# Shaping a helical minibinder against a YqeY-like protein

The target was a YqeY-like protein from Bacillota, and the sequence used may represent a single domain of it.

Target sequence: MSLKEELLQDMKAAMKAKEAGKTALSVIRMVRSSIRNTEIDGKCELDDAGVGAVIAKEMKQRKESLAEFEKAGRSDLVEETKAEMAVLEKYMPKQLTADEIHQIVNDAVAGQSGLKMGDVMKLVMPKVKGKADGKLVSQIVREILQNN

The binder began as this 93-residue helical design: SGALLEELEDFEEGYIEYVEDDAEEEGASEEEVEETLRVIRRQFRKAKRALREVDSEEVLEDLQDAFFQAAYQGEYGDELEEGVDRVVRRARR

Here is the predicted structure of the unmutated complex.
């Protein structure tokens, strides 16, 4: 089942749940609208990786808003934003742990010597794109290359 | 001094190859790829200038981090530019 299909099914479920589904419905509708706009602008159809990128962007925007609302002392907006983020979290790609990233990088460089950051990036990026913080990945790659 | 710049240039080569390969797999048009690469090359020129001015391993690492982050997000426009600019400003202080 694709991520688009899951979003549609969950939207229908949220509509049937009435008051209990109100926040989920609002967030899912907004995500689906963002996907549609991205597809129209890019004249493409997003796959699960592309849909995941849209959702990650929506999460990032809410993290920024959360910080502003906390600074302003708006606890009502903080609570509302956190509820929206909890809905988005269900659809976020599973994030890789540091141990998982270490394993991916070690496997990618196994049996090879003289690799540089650019070489490792080409080997590792396809396996971690959208699933990890880029700074964490680059730190781990650098650590592993220093130990070779 | 030239060793860090050479390392950044090696990184740039791999980065551009990755971006080209990724864009081809995702079906981006030739025009979209060219525009993306133009932005990326401009940011690398800015990064190399900063590294020449501040020959620091920390600056190299911060630049690599910024480029890695953009690639992981698939956002080579404003986010990449802002990330590189932040590193450059910090380095020149």
């Amino acid at each position: 089942m694709s991520l688009k299909e899951e979003l549609l099914q969950d939207m229908k479920a949220a509509m049937k749940a009435k008051e209990a589904g109100k926040t989920a419905l609002s967030v899912i509708r907004m995500v689906r609208s963002s996907i549609r706009n991205t597809e129209i602008d890019g004249k493409c159809e997003l796959d699960d990786a592309g849909v995941g990128a849209v959702i990650a962007k929506e999460m990032k925007q809410r993290k920024e808003s959360l910080a502003e609302f906390e600074k302003a002392g708006r606890s009502d907006l903080v609570e509302e934003t956190k509820a929206e983020m909890a809905v988005l979290e269900k659809y976020m790609p599973k994030q890789l742990t540091a141990d998982e990233i270490h394993q991916i990088v070690n496997d990618a460089v196994a049996g090879q010597s003289g690799l540089k950051m650019g070489d490792v990036m080409k080997l590792v990026m396809p396996k971690v794109k959208g699933k990890a913080d880029g700074k964490l990945v680059s730190q781990i790659v650098r650590e592993i290359l220093q130990n070779n | 001094s030239g060793a860090l710049l050479e390392e950044l240039e090696d990184f740039e080569e791999g980065y551009i190859e990755y971006v080209e390969d990724d864009a081809e797999e995702e079906g981006a048009s030739e025009e979209e790829v060219e525009e993306t690469l133009r932005v990326i090359r401009r940011q690398f020129r800015k990064a190399k200038r900063a590294l020449r001015e501040v020959d620091s391993e920390e600056v190299l690492e911060d630049l690599q981090d910024a480029f890695f982050q953009a690639a992981y997000q698939g956002e080579y426009g404003d986010e990449l530019e802002e990330g590189v600019d932040r590193v450059v400003r910090r380095a020149r202080r």

The site lay near the target's C-terminus, on the helices and loops running from Lys116 to Arg142, a stretch containing both nonpolar and charged side chains. Every structure here was predicted, and every verdict on binding was computed from those models rather than measured. A script chose the changes, and each mutant was compared with the baseline, meaning the best design up to that point.

## 1. Glu13Val

The Glu13Val mutant's predicted affinity was seemingly about the same as that of the starting design. The change replaced an acid in the binder's first helix with a small, branched, nonpolar residue. Neither version could be placed reliably on the target, so there were no contacts to compare, and the starting design remained the baseline.

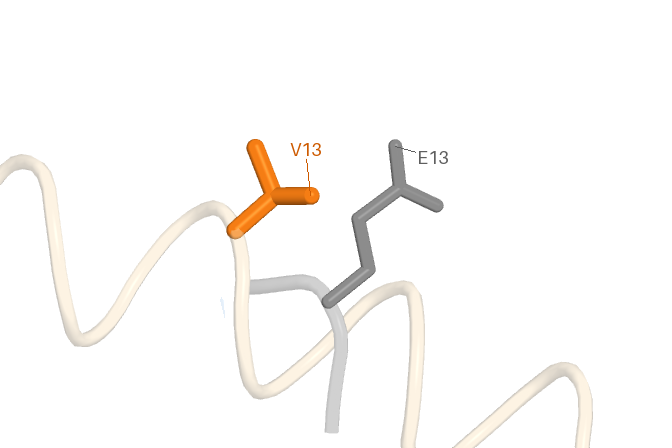
Glu13Val, with no target residue near enough to draw; close-ups show the old side chain in gray, the new one in orange and target residues in blue. Here and below, any dashes link polar atoms that lie close in one sampled model; the description keeps to bonds found in a majority of the models.

## 2. Glu17Asp

Little effect on affinity was expected from Glu17Asp. This change, also in helix 1, kept the negative charge while shortening the side chain by one carbon. The binder's position remained uncertain, and Glu17 stayed.

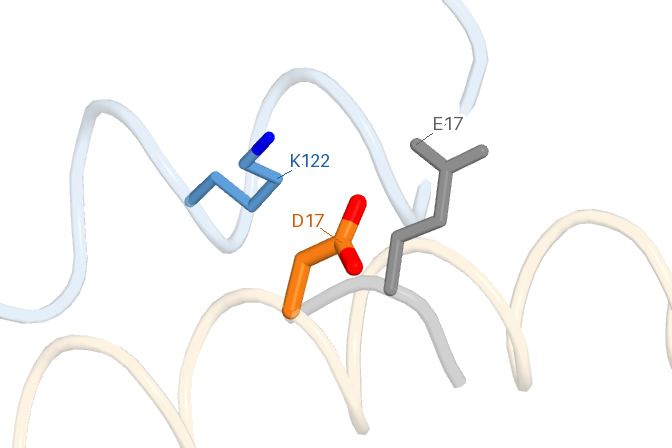
Glu17Asp, shown with target Lys122.

## 3. Asp22Gln

Introduced into the binder, Asp22Gln improved the predicted affinity. The model now settled into a definite binding arrangement, although Gln22, in helix 1, made no consistent contact with the target. Direct contacts therefore did not explain the gain. Glutamine generally suits a helix better than aspartate does, so it may have steadied the binder's own structure. This mutant became the baseline.

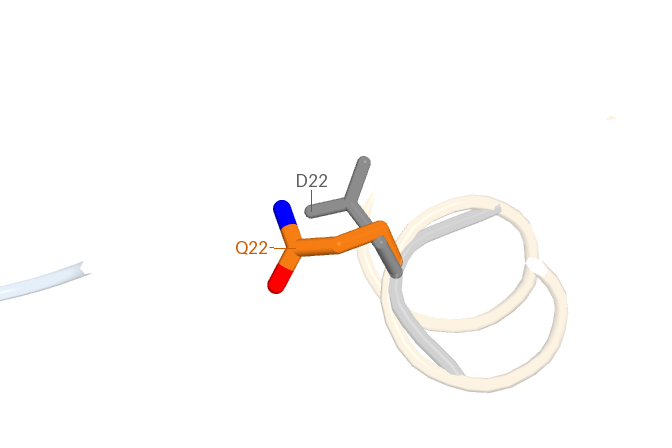
Asp22Gln, with the earlier binder overlaid on the new pose and no target residue within drawing range.

## 4. Phe68Val

When Phe68Val was made, modelled binding went down. In the baseline, Phe68 reached from helix 3 into a largely nonpolar patch formed by target Met117, Met121, Met125, Gly134, Val137 and Ser138. With valine, the binder no longer docked convincingly. Flexible methionines fit well around an aromatic ring, and valine was probably too short to fill the same space. Phe68 was retained.

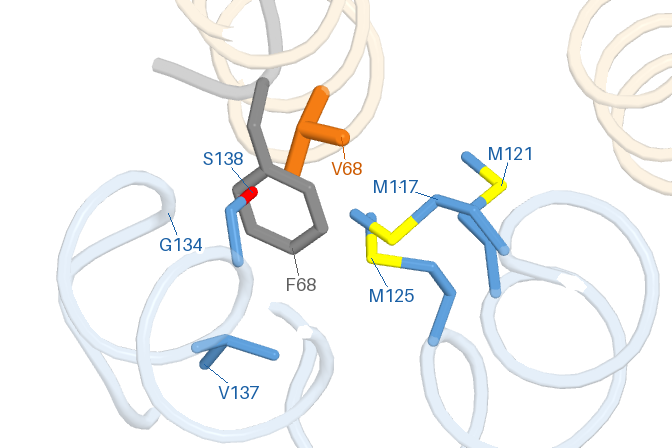
Phe68Val among target Met117, Met121, Met125, Gly134, Val137 and Ser138.

## 5. Tyr72Val

Predicted affinity for the Tyr72Val mutant went up sharply. Tyr72, one turn along helix 3 from Phe68, had rested against target Met125, Val128, Lys129 and Gly134 and hydrogen-bonded to the backbone of Val128, Gly130 and Ala132. Valine kept the contacts with Met125 and Gly134, while its own backbone formed a hydrogen bond with that of target Gly130.

Elsewhere, binder Tyr18 met target Pro126, binder Glu26 formed a salt bridge with target Lys129, and binder Gln64 reached target Met117, although Phe68 lost touch with target Gly134. The smaller side chain plausibly let the two proteins fit together more closely, outweighing the loss of tyrosine's hydrogen bonds. Val72 joined Gln22 in the baseline.

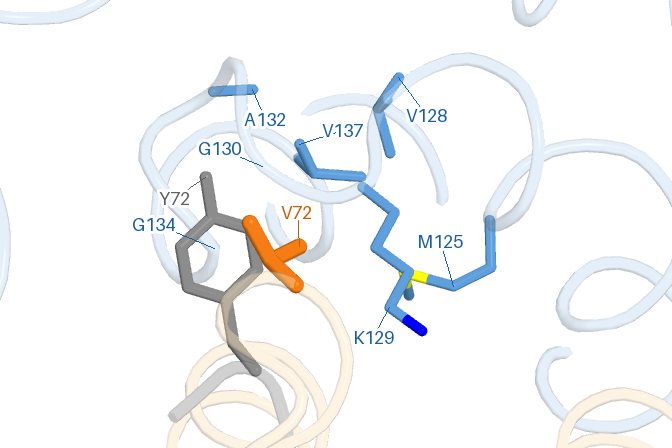
Tyr72Val with target Met125, Val128, Lys129, Gly130, Ala132 and Gly134.

## 6. Phe68Gln

With Phe68Gln, the binder was predicted to rank far below the baseline. Glutamine still lay against target Met121, Val137 and Ser138 and picked up Gly134, but it missed Met117 and Met125. Binder Ala71 also lost target Met125. A polar amide is costly to bury, and together with the valine result this suggested that the patch needed a large nonpolar group. The change was discarded.

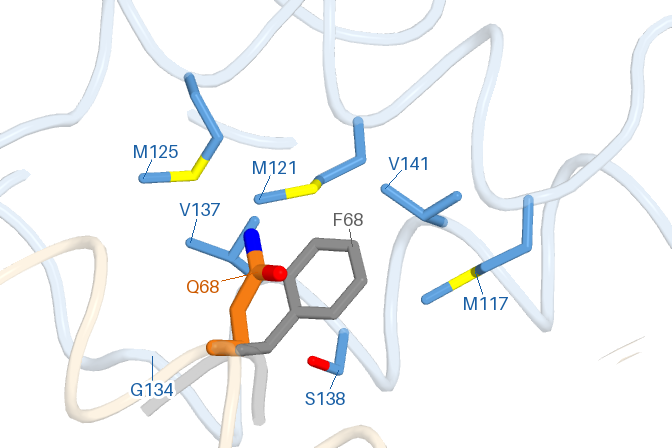
Phe68Gln with target Met117, Met121, Met125, Val137, Ser138 and Val141.

## 7. Tyr18Leu

The computed affinity of the Tyr18Leu mutant appeared close to the baseline's. Tyr18, in helix 1, had covered target Met121, Met125 and Pro126. Leucine held both methionines and exchanged Pro126 for Lys122, suggesting that an aliphatic side chain could do this job about as well as a ring. A salt bridge from binder Glu79 to target Lys60 also disappeared without evident cost. The baseline kept Tyr18.

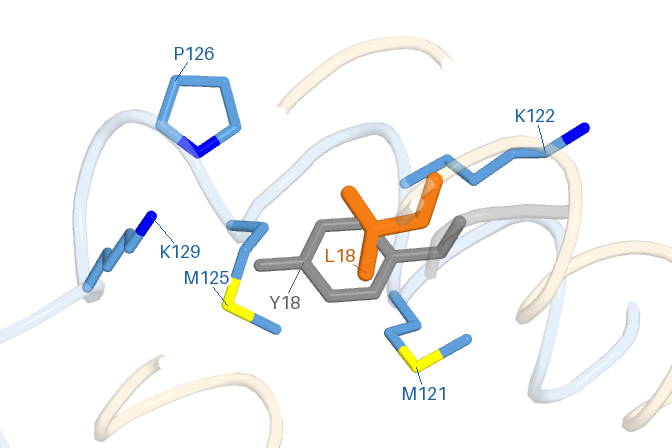
Tyr18Leu beside target Met121, Lys122, Met125, Pro126 and Lys129.

## 8. Tyr15Lys

The predicted effect of Tyr15Lys on affinity was detrimental. Both residues touched target Met121 from helix 1, but in the mutant the binder's nearby Tyr18 lost its contact with that methionine. New contacts from binder Asp10 and Phe11 to target Lys116 and Gly118, respectively, did not compensate. A flexible, charged lysine probably made a poorer cover for Met121 than the ring had, and Tyr15 was kept.

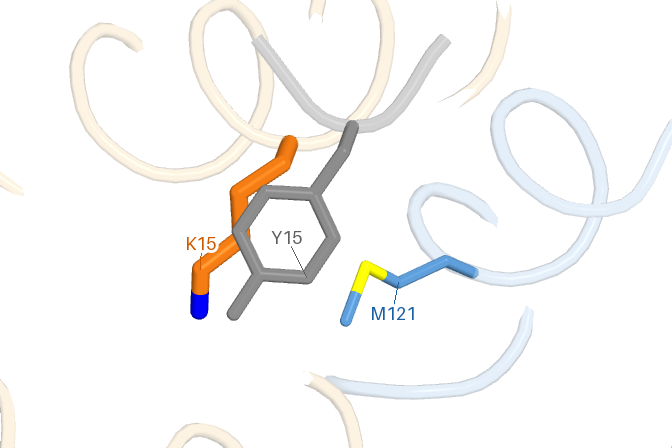
Tyr15Lys next to target Met121.

## 9. Gly83Ala

Gly83Ala left the modelled affinity essentially conserved. This position in helix 4 had no lasting contact with the target before or after the change. Alanine usually stabilizes a helix relative to glycine, but no benefit emerged here, and the change was not adopted.

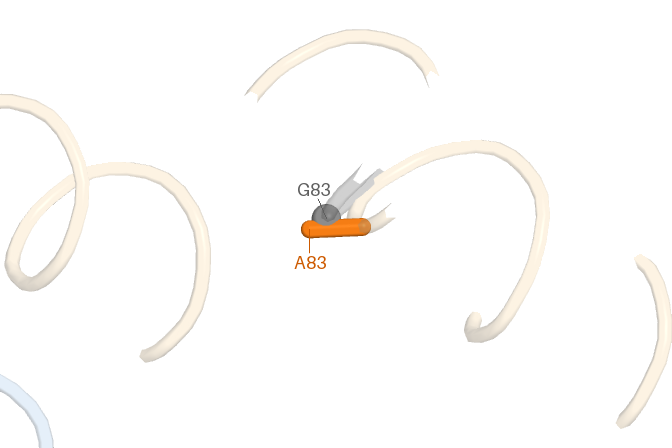
Gly83Ala, with no target residue close enough to show.

## 10. Gly14Val, Asp21Ser and Glu75Asp

With Gly14Val, Asp21Ser and Glu75Asp made together, predicted binding more or less stayed put. In helix 1, Gly14 had only grazed target Gly118 and Met121, whereas valine sat against Gly118 and Lys122. Ser21 gave up aspartate's faint contact with target Lys122, and loop position 75 remained uninvolved. Binder Phe11 gained target Gly118, while binder Tyr18 and Phe68 lost target Pro126 and Met125, respectively. Gains and losses may have cancelled, and none of the changes was carried forward.

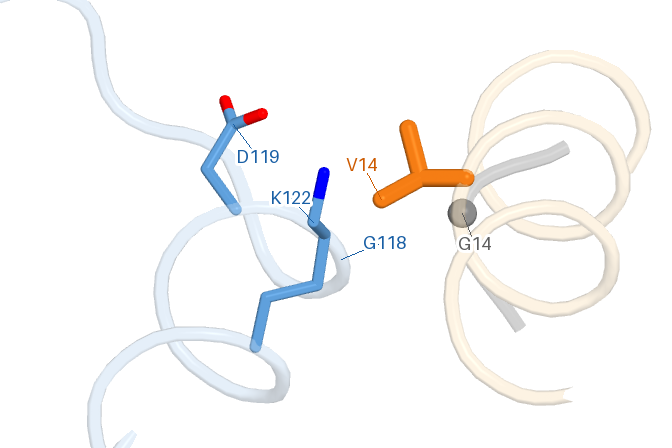
Gly14Val with target Gly118, Asp119 and Lys122.

## 11. Gln69Gly, Ala71Tyr and Glu82Ser

Predicted affinity for the mutant combining Gln69Gly, Ala71Tyr and Glu82Ser fell steeply. In helix 3, Gln69 had hydrogen-bonded to the backbone of target Gly134 and Lys135, and Ala71 had touched target Met125. Glu82, in helix 4, had sat near the like-charged target Glu64.

The mutant had no dependable placement on the target. Glycine could have weakened the helix, and tyrosine could have crowded the interface, but the loss could not be assigned to any one change. The baseline stood.

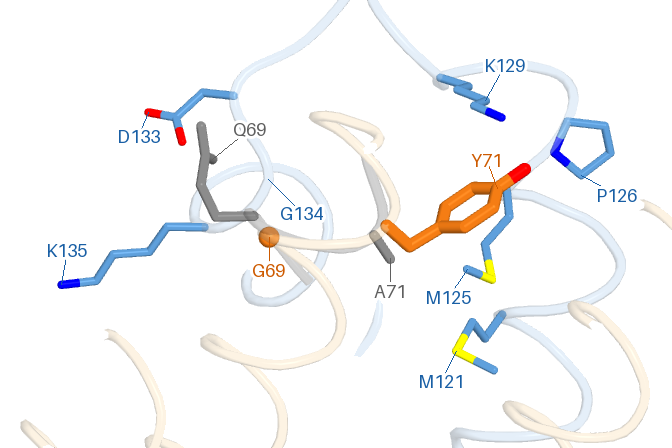
Ala71Tyr and Gln69Gly with target Met121, Met125, Pro126, Lys129, Gly134 and Lys135.

## 12. Gln22Glu, Gln64Tyr and Glu79Val

Carrying Gln22Glu, Gln64Tyr and Glu79Val, the binder ranked above the baseline in predicted binding. Gln22 had only brushed target Pro126 and Lys129, whereas glutamate lay along Lys129 and formed a salt bridge with it. In helix 3, Tyr64 preserved glutamine's contact with target Met117 and traded a hydrogen bond to target Arg142 for packing against it, a pairing that suits an aromatic ring.

Val79, in helix 4, gave up the salt bridge to target Lys60, and binder Glu82 was no longer near target Glu64, possibly easing repulsion. No mutant separated these contributions. All three changes entered the baseline alongside Val72.

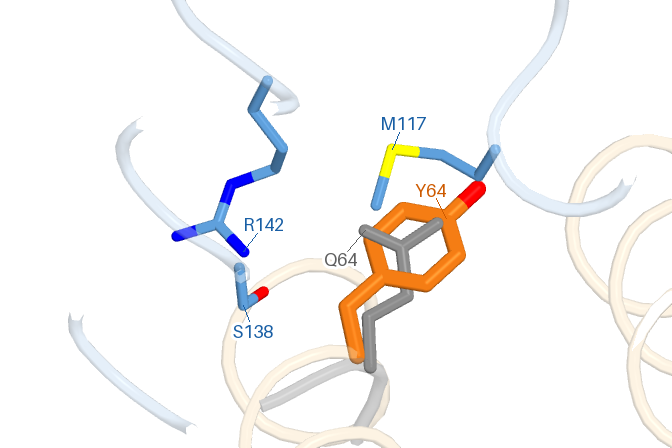
Gln64Tyr with target Met117, Ser138 and Arg142.

## 13. Val72Tyr

The Val72Tyr mutant's modelled affinity was seemingly much lower than the baseline's. The restored tyrosine lay across target Gly130, Ala132, Asp133 and Gly134, but lacked valine's contact with Met125 and its backbone hydrogen bond to Gly130. Valine had now outperformed tyrosine in two backgrounds, supporting the inference that bulk here hindered a close fit against the target's loop. Val72 stayed.

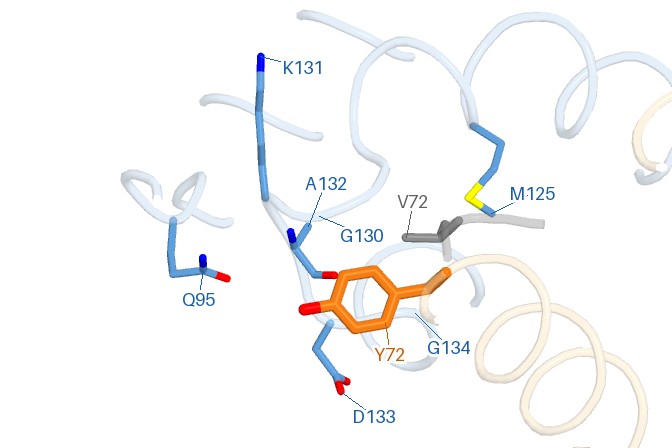
Val72Tyr with target Met125, Gly130, Lys131, Ala132, Asp133 and Gly134.

## 14. Glu26Phe

For Glu26Phe, no appreciable effect on affinity was expected. The change removed a salt bridge between helix 1 and target Lys129, leaving a ring that scarcely reached the lysine. Binder Glu22 also paired with Lys129, which may have made Glu26 dispensable. The baseline was unchanged.

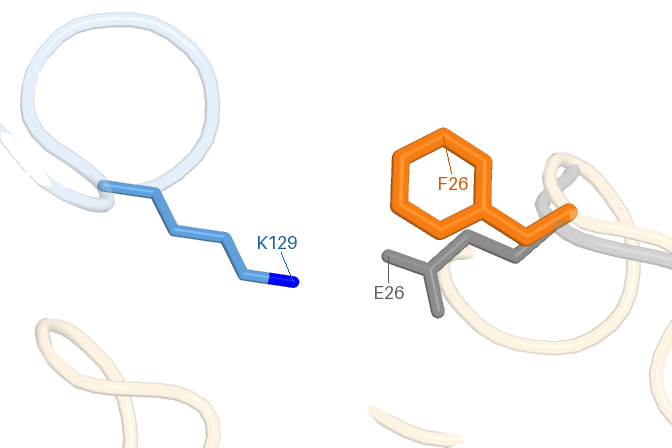
Glu26Phe near target Lys129, with the earlier binder superimposed on the new pose.

## 15. Ala71Leu

Placed in the binder, Ala71Leu roughly preserved the computed affinity. Alanine had touched target Met125, and leucine extended from helix 3 to Met121 as well. Binder Glu61 also gained a backbone hydrogen bond with target Arg142. There was apparently room for a larger aliphatic group, but the added contacts brought no clear advantage, so Ala71 remained.

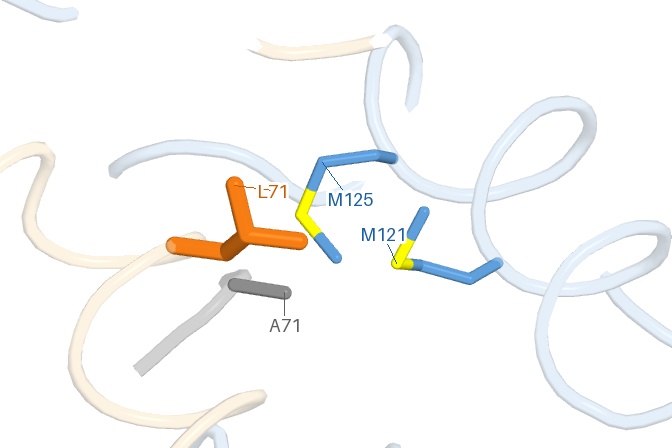
Ala71Leu beside target Met121 and Met125.

## 16. Phe11Lys

Making Phe11Lys sent predicted binding down a long way. Phe11, in helix 1, had spanned target Met117 and Met121, while lysine kept only Met117. Binder Asp10 lost its salt bridge to target Lys116, and binder Tyr18 lost target Pro126. Gains elsewhere, including a salt bridge from binder Asp21 to target Lys122, did not make up the difference. The likely cost was replacing a nonpolar ring with a charge beside the methionines. Phe11 was retained.

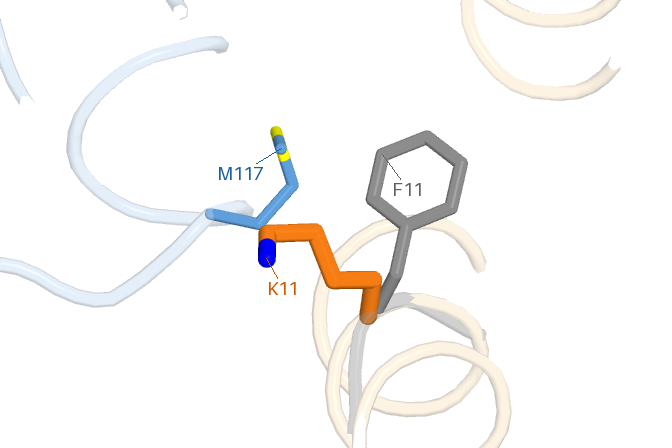
Phe11Lys with target Met117, the earlier binder overlaid on the new pose.

## 17. Asp10Arg, Gly14His and Glu17Asp

Predicted affinity for the mutant with Asp10Arg, Gly14His and Glu17Asp stayed about the same. Along helix 1, Arg10 rested on target Lys116, aspartate's former salt-bridge partner, and paired instead with target Asp119. His14 reached well beyond glycine to touch target Gly118, Asp119 and Lys122, hydrogen-bonding to Asp119. Asp17 kept the salt bridge to Lys122 but lost glutamate's packing against it.

Meanwhile, binder Phe11, Tyr18 and Tyr64 lost contact with target Met121, Pro126 and Arg142, respectively. The new polar interactions may have come at the expense of existing packing, and the changes were set aside.

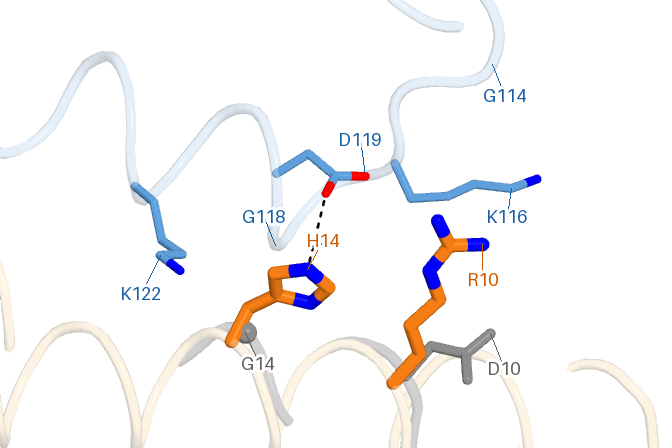
Gly14His and Asp10Arg with target Gly114, Lys116, Gly118, Asp119 and Lys122.

## 18. Phe11Trp

With Phe11Trp, the design was expected to rank below the baseline as a binder. Tryptophan touched target Met117 and Met121 just as phenylalanine had, so its own contacts did not explain the decline. Binder Tyr18 lost target Pro126, hinting that the larger ring shifted helix 1. The penalty was milder than with lysine, and Phe11 again stayed.

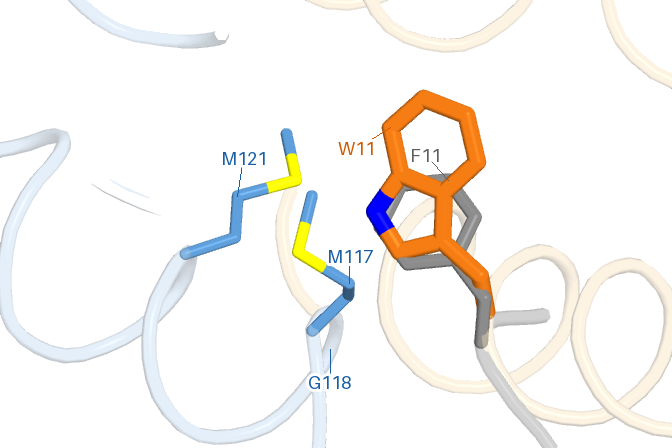
Phe11Trp with target Met117, Gly118 and Met121.

## The resulting design

The best design was mutant 12, whose predicted binding was far better than that of the start. It carried Asp22Glu (by way of glutamine), Gln64Tyr, Tyr72Val and Glu79Val.

Final sequence: SGALLEELEDFEEGYIEYVEDEAEEEGASEEEVEETLRVIRRQFRKAKRALREVDSEEVLEDLYDAFFQAAVQGEYGDVLEEGVDRVVRRARR

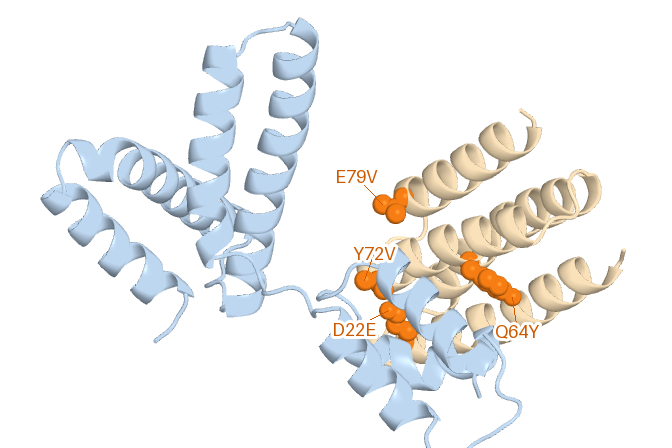
The whole final complex, with the target in pale blue, the binder in pale orange and side chains differing from the start as orange spheres.

## What this target wants from a binder

The predictions favored nonpolar cover for target Met117, Met121 and Met125, supplied by binder helices 1 and 3. Phenylalanine was preferred at binder positions 11 and 68, and tyrosine over lysine at 15. Position 72 did much better with compact valine than with tyrosine, its backbone bonding to target Gly130. Position 18 accepted tyrosine or leucine, and position 71 alanine or leucine.

Around this core, the favored model matched the target's basic residues with binder acids: Asp10 with Lys116, Glu17 with Lys122, Glu22 and Glu26 with Lys129, and Asp65 with Arg142. Several of these positions tolerated changes, though Asp65 was never varied. Binder Gln69 hydrogen-bonded to the target's backbone, and binder Tyr64 lay against target Met117 and Arg142. The evidence for Glu22, Tyr64 and Val79 applied only to the set.

The predictions argued against lysine at binder positions 11 and 15, a small or polar residue at 68, tryptophan at 11 and tyrosine at 72, as well as the combination of Gly69, Tyr71 and Ser82. Extra contacts alone often earned nothing, and the clearest preference was for nonpolar side chains sized to fit the target's methionine patch.